Side chains at the interface of a minibinder and a flavin-binding protein

The surface this binder covers is made mostly of strands and loops, with a short stretch of helix at one edge, and mixes hydrophobic patches with polar and charged groups. It belongs to a flavin-nucleotide-binding protein from Halobacteria, possibly a single domain of it. All structures and binding effects here are computed, not measured, and may be mistaken.

Target sequence: MASPVPTEIERLLTSEPLMAHVATCRNGRPHAAPVWYRYEDGVVELVTSGTKLRNLRENPRVALSIQKDENGDAKWMVSLLGTATVIDDEEATREATRKINRKYGAEEDAWSENVLVRIDVGTASYRTYLNQGESPDVYGGRESDTLRHNPRSPLTPGYPP

Starting binder, 63 residues: MEFTREEIRRQIRRGFRRNIELLKQHGFLDESVDVSLDDFDFREDIEDFPQPFRDAIKELLAE

The binder meets the target with its first helix, a long loop and part of its second helix. Each trial makes two replacements in the template, the best design so far, and is compared with it. Replacements are always in the binder, and target residues are identified as such.

What does I12→F/F28→W do to the starting design? Predicted affinity increases greatly, and this becomes the template. In the first helix, I12 only grazes target H21, whereas phenylalanine lies against target H21, A32, A33 and P34. In the loop, tryptophan keeps the contact of F28 with target R61 and extends to target L81, G82 and L155. Both larger side chains probably bury surface that was poorly covered, though their shares cannot be separated.

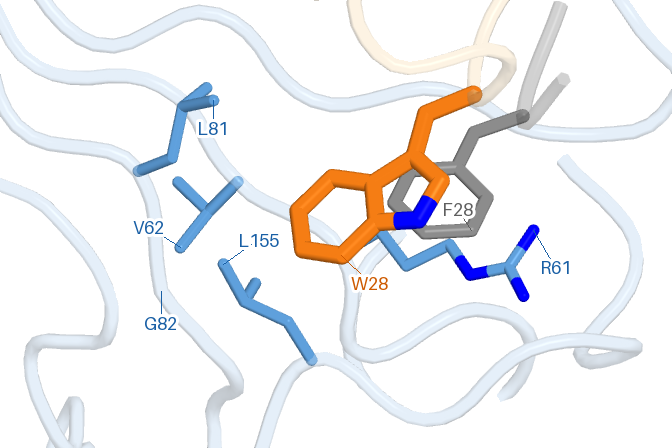
Position 28 in F28→W, with the old side chain in gray, the new one in orange and target residues, including R61, L81, G82 and L155, in blue. These views use one predicted model apiece and draw its polar contacts as dashes; only those that persist from model to model count as bonds in the text.

How does V33→P/Q51→L fare? It is predicted to bind more weakly. Loop residue V33 rests against target P30, and proline gives up that contact. Q51 only brushes target M19 and W36, and leucine finds no lasting partner, so its hydrophobic surface seems to go unused.

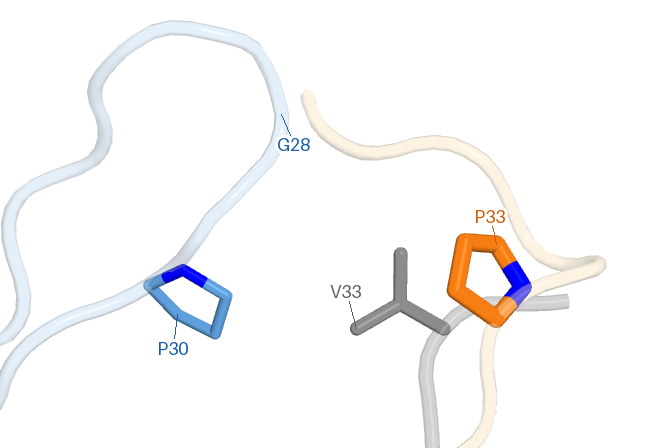
V33→P beside target G28 and P30.

What follows from L23→F/E44→R? The pair comes out behind in the prediction. In the first helix, phenylalanine keeps the contact of L23 with target A63 and adds target A23, T24, R61 and V62. In the loop, however, E44 forms a salt bridge with target R54, which a positive arginine cannot do. The charge reversal may outweigh the wider packing.

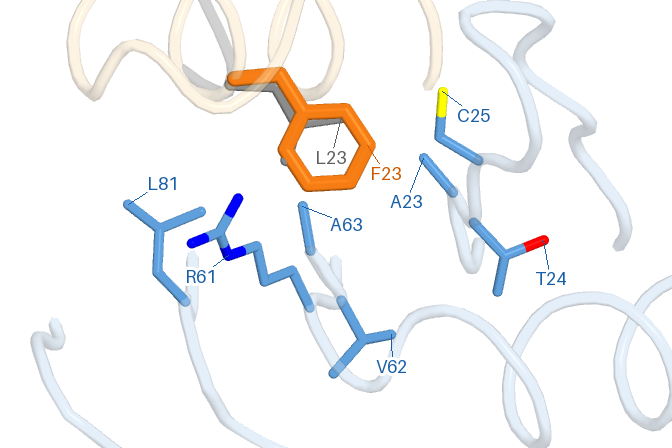
L23→F among target A23, T24, R61, V62 and A63.

What is the effect of H26→Y/R54→E? It is predicted to be deleterious. Tyrosine, in the first helix, still touches target L81 and also reaches target T123 and P151. The binder's R54, in the second helix, loses a marginal contact with target W111 on becoming glutamate. These changes explain little, although binder Q11 also loses its hydrogen bond to target H21.

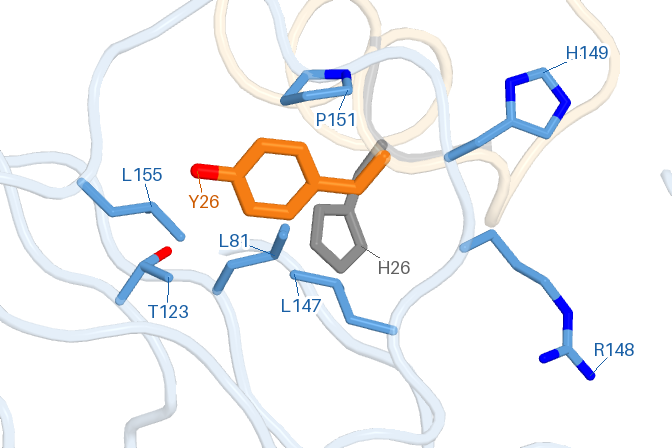
H26→Y near target L81, T123 and P151.

How does L22→F/V35→F compare with the template? Predicted affinity decreases sharply. Phenylalanine at helix position 22 keeps target L81 and adds target S79 and Y159, while the one at loop position 35 meets target P30 just as valine does. The contacts do not account for so large a drop, but they show that touching more residues need not improve a design.

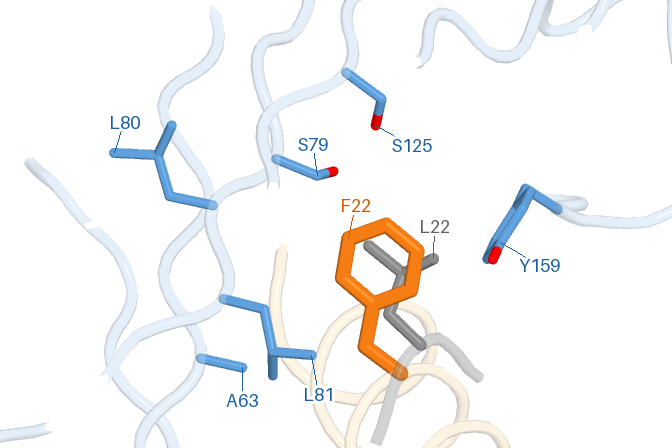
L22→F with target S79, L81 and Y159.

What happens with Q11→P/F16→L? The variant is predicted to bind more weakly, and its pose shifts. In the first helix, the Q11 side chain hydrogen-bonds to target H21 and D69. Proline retains only a backbone bond to target Q67 and, lacking an amide hydrogen, may also disturb the helix. Leucine hardly reaches target A32, on which F16 rests.

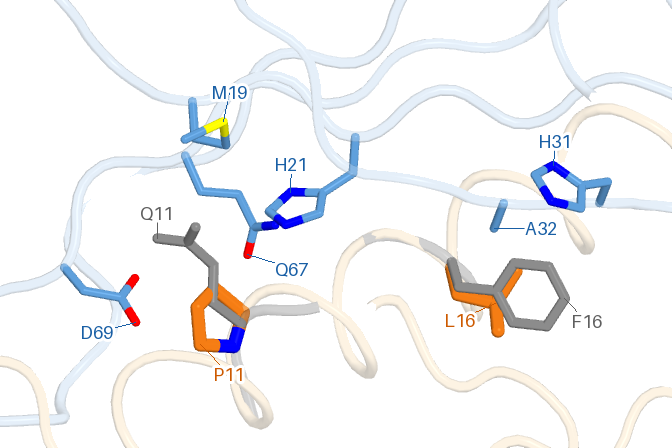
Q11→P/F16→L near target H21, A32, Q67 and D69.

Where does R10→I/D45→T land? It comes out behind in the prediction. R10, in the first helix, donates a hydrogen bond to the backbone of target G72, which the isoleucine side chain cannot do. Loop residue D45 hydrogen-bonds to target H31 and to both the side chain and backbone of target T51, while threonine merely touches target H31. Losing these polar links is a likely cause.

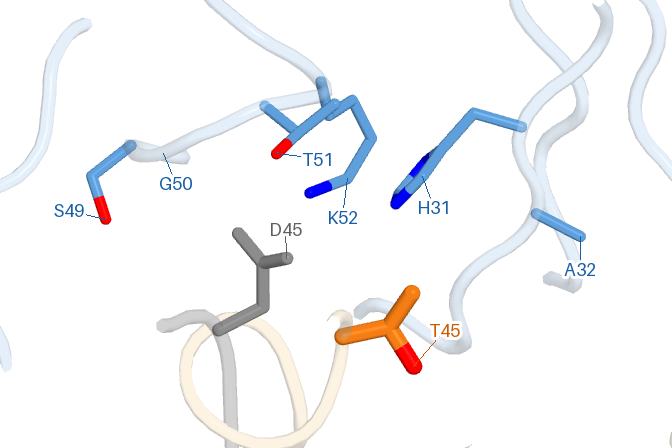
D45→T beside target H31, T51 and K52.

What comes of N19→A/P50→L? It is predicted to be strongly deleterious, and the variant cannot be placed reliably on the target, so its contacts are unknown. In the template, helix residue N19 hydrogen-bonds to the backbone of target H21 and fits against target A23, A63 and L64. Loop residue P50 nestles among target M19, P34, V35 and W36. Alanine has no amide for that bond and leucine lacks proline's rigid ring, so either could be responsible.

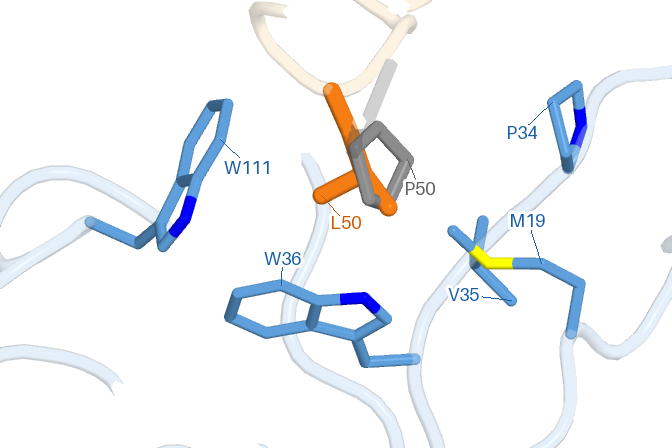
P50→L with target M19, P34, V35 and W36.

How does the design respond to F12→M/F16→M? Predicted affinity decreases. Methionine at 12 keeps target H21 but loses target A32, A33 and P34. Its counterpart at 16 holds target A32 and spreads to target H21, V22 and A23. Flexible chains may be poor substitutes for these flat rings in the first helix, even when one reaches new neighbors.

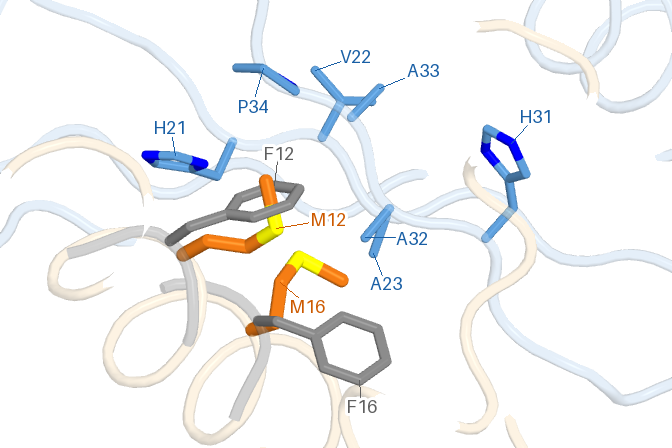
F12→M/F16→M near target H21, A23, A32 and P34.

What does Q11→R/F53→V bring? The variant is predicted to bind much more weakly. Arginine touches target D69 and keeps the backbone bond to target Q67, but loses glutamine's side-chain hydrogen bonds and forms no salt bridge. In the second helix, F53 covers target M19, H21 and P34, and valine appears too short to reach them.

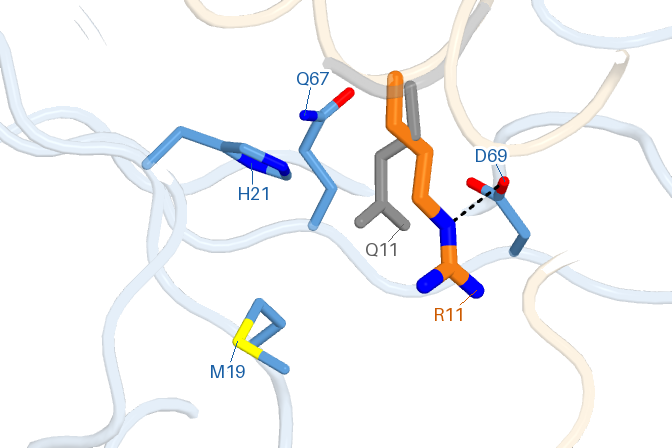
Q11→R beside target H21, Q67 and D69.

What is the result of V35→F/F49→K? It is predicted to be deleterious. Phenylalanine at 35 again adds no partner beyond target P30. Loop residue F49 lies over target A33 and P34. Lysine gives up target A33, touches target P34 and V35 and hydrogen-bonds to the backbone of the former, but it also brings a positive charge close to target K52. Repulsion and the missing ring may cost more than the new bond returns.

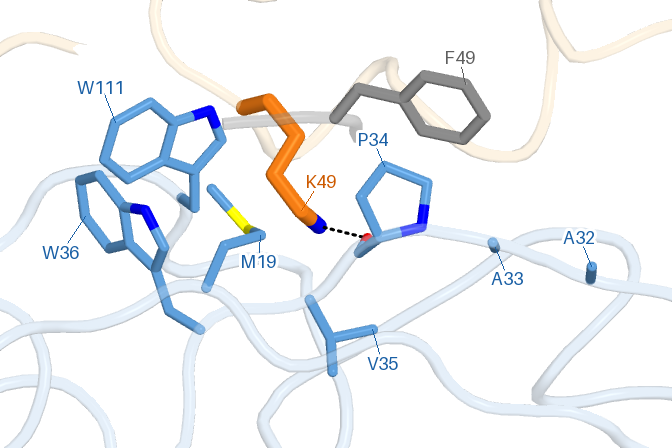
F49→K near target A33, P34 and V35.

How does D48→T/P50→V turn out? Predicted affinity falls. Loop residue D48 makes a salt bridge with target K52 and hydrogen bonds to target T48, N114 and the backbone of target S49. Neutral threonine keeps only a faint touch on that lysine. Valine at 50 holds target M19 and W36 but lets go of target P34 and V35, so both polar and hydrophobic contacts thin out.

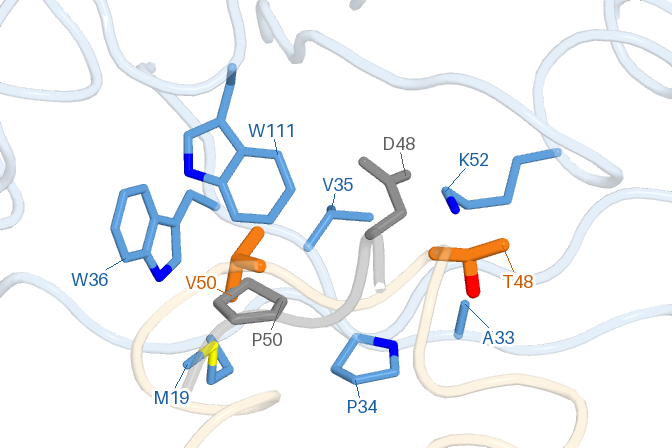
D48→T/P50→V with target M19, P34, W36 and K52.

What does I20→A/W28→Q do? It comes out far behind in the prediction. Alanine, in the first helix, loses the contact of I20 with target P30. Glutamine stays against target R61 and gains a hydrogen bond to target N59, but leaves target L81, G82 and L155. An exposed hydrogen bond probably cannot make up for so much lost hydrophobic cover.

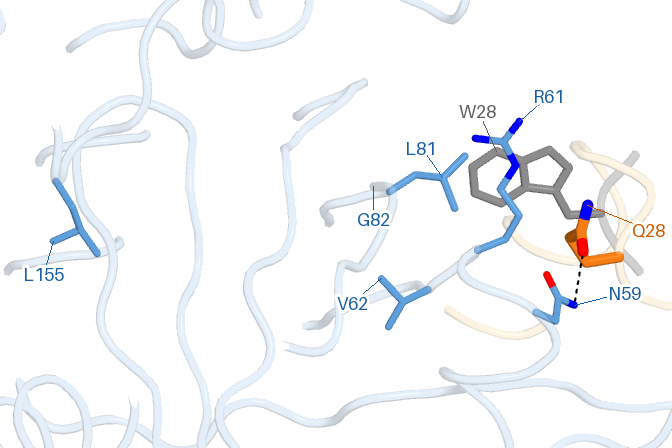
W28→Q among target N59, R61, L81 and G82.

What happens with H26→L/F53→I? Predicted affinity decreases greatly, and the position of the binder becomes too uncertain for contacts to be read. In the template, H26 touches target L81, and F53 spans target M19, H21 and P34. As with valine earlier, a branched aliphatic residue at 53 accompanies a large drop, which suggests that the ring matters, although H26→L may contribute.

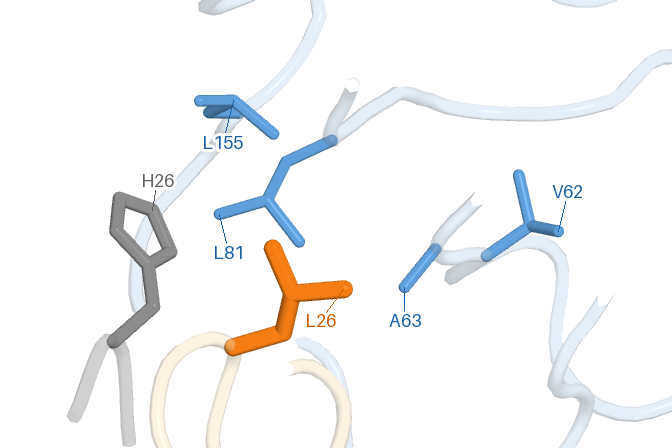
H26→L near target A63 and L81, with the variant laid onto the template's pose.

How does R18→M/F49→L fare? It is predicted to bind more weakly. R18, in the first helix, touches target M77 and sits against the like charge of target R127. Methionine removes that charge and keeps only target M77. Leucine at 49 retains target P34 but loses target A33, and binder Q11 parts from target H21. Any relief from repulsion seems insufficient to offset these losses.

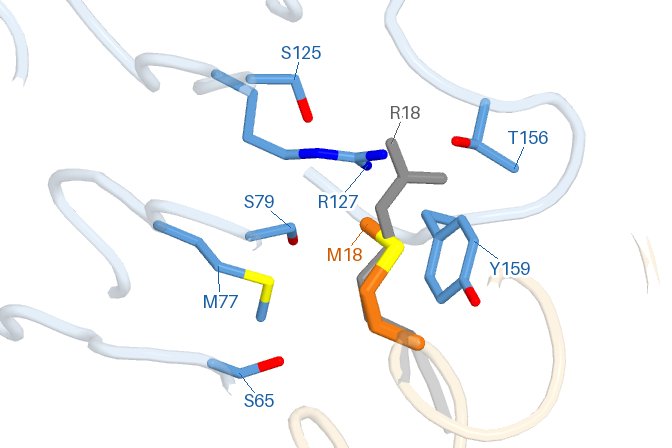
R18→M beside target M77 and R127.

What follows from R18→Q/E31→P? The variant is predicted to bind more tightly and becomes the template. Glutamine keeps target M77 and replaces the like-charge encounter with a hydrogen bond to target R127, something methionine cannot offer in the same way. Neither residue at loop position 31 makes a lasting target contact, though proline could stiffen the loop. The new bond is a plausible explanation, but neither replacement is tested alone.

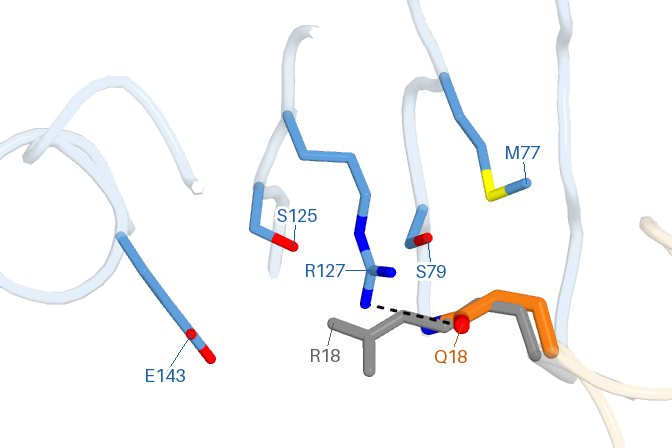
R18→Q beside target M77 and R127.

What is the effect of Q11→M/F12→H on this template? It is predicted to be strongly deleterious. Methionine touches target D69 and preserves the backbone bond to target Q67, but loses the hydrogen bonds to target H21 and D69. Histidine bonds to target H21 and touches target P34, yet leaves target A32 and A33. Exchanging the polar and hydrophobic roles of these neighbors apparently suits the surface poorly.

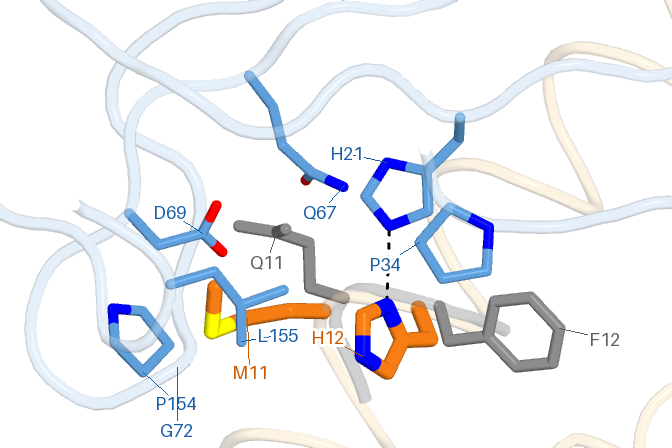
Q11→M/F12→H near target H21, P34, Q67 and D69.

Where does F42→M/F53→Y land? It comes out far behind in the prediction. Loop residue F42 leans on target H31, and methionine loses that contact. Tyrosine at 53 keeps target M19 and P34 but not target H21, from which binder Q11 also separates. The added hydroxyl may fit badly here, so an aromatic ring alone might not suffice.

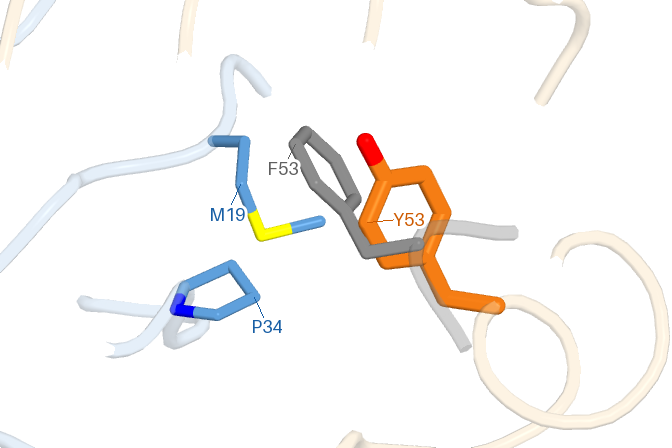
F53→Y with target M19 and P34, the old binder laid onto the new pose.

What does F16→M/F49→Q bring? Predicted affinity drops steeply. Methionine keeps target A32 and adds target A23, while glutamine keeps target P34 but loses target A33, as lysine and leucine do. Binder Q11 again loses its bond to target H21. The modest local changes do not fully explain the size of the drop, but both rings seem hard to replace.

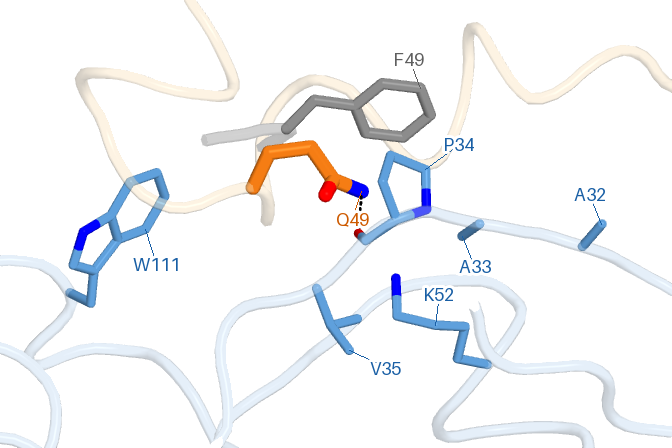
F49→Q near target A33, P34 and K52.

The best design overall carries I12→F/R18→Q/F28→W/E31→P. It is predicted to bind far more tightly than the starting design, with a confidently modelled interface.

Final binder: MEFTREEIRRQFRRGFRQNIELLKQHGWLDPSVDVSLDDFDFREDIEDFPQPFRDAIKELLAE

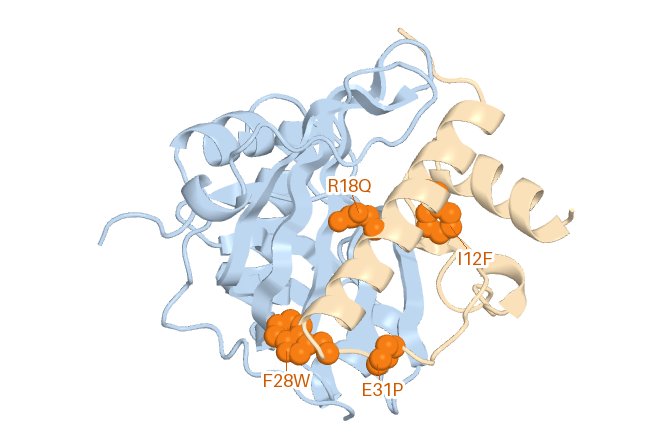
The final complex, with the target in pale blue, the binder in pale orange and the side chains that differ from the start as orange spheres.

What, then, does this target want from a binder? Since replacements come in pairs, the preference at any single position is an inference. The predictions favor phenylalanines at binder positions 12, 16, 49 and 53, covering the patch formed by target M19, H21, A32, A33 and P34, with P50 fitted against target W36. They favor a broad tryptophan at 28 over target R61, L81 and G82, aliphatic residues at 20, 22, 23 and 35 against target P30, L81 and A63, and the ring of F42 against target H31.

Among polar groups, the predictions favor amides on the first helix: Q11 for target H21 and D69, Q18 for target R127, and N19 for the backbone of target H21. Binder R10 reaches the backbone of target G72, and the acidic loop residues E44, D45 and D48 complement target T51, K52 and R54. The changes to avoid are placing positive charge near target K52, R54 or R127, removing those hydrogen-bonding groups, trading the central rings for smaller or more polar side chains, and adding bulk simply because it touches more of the target.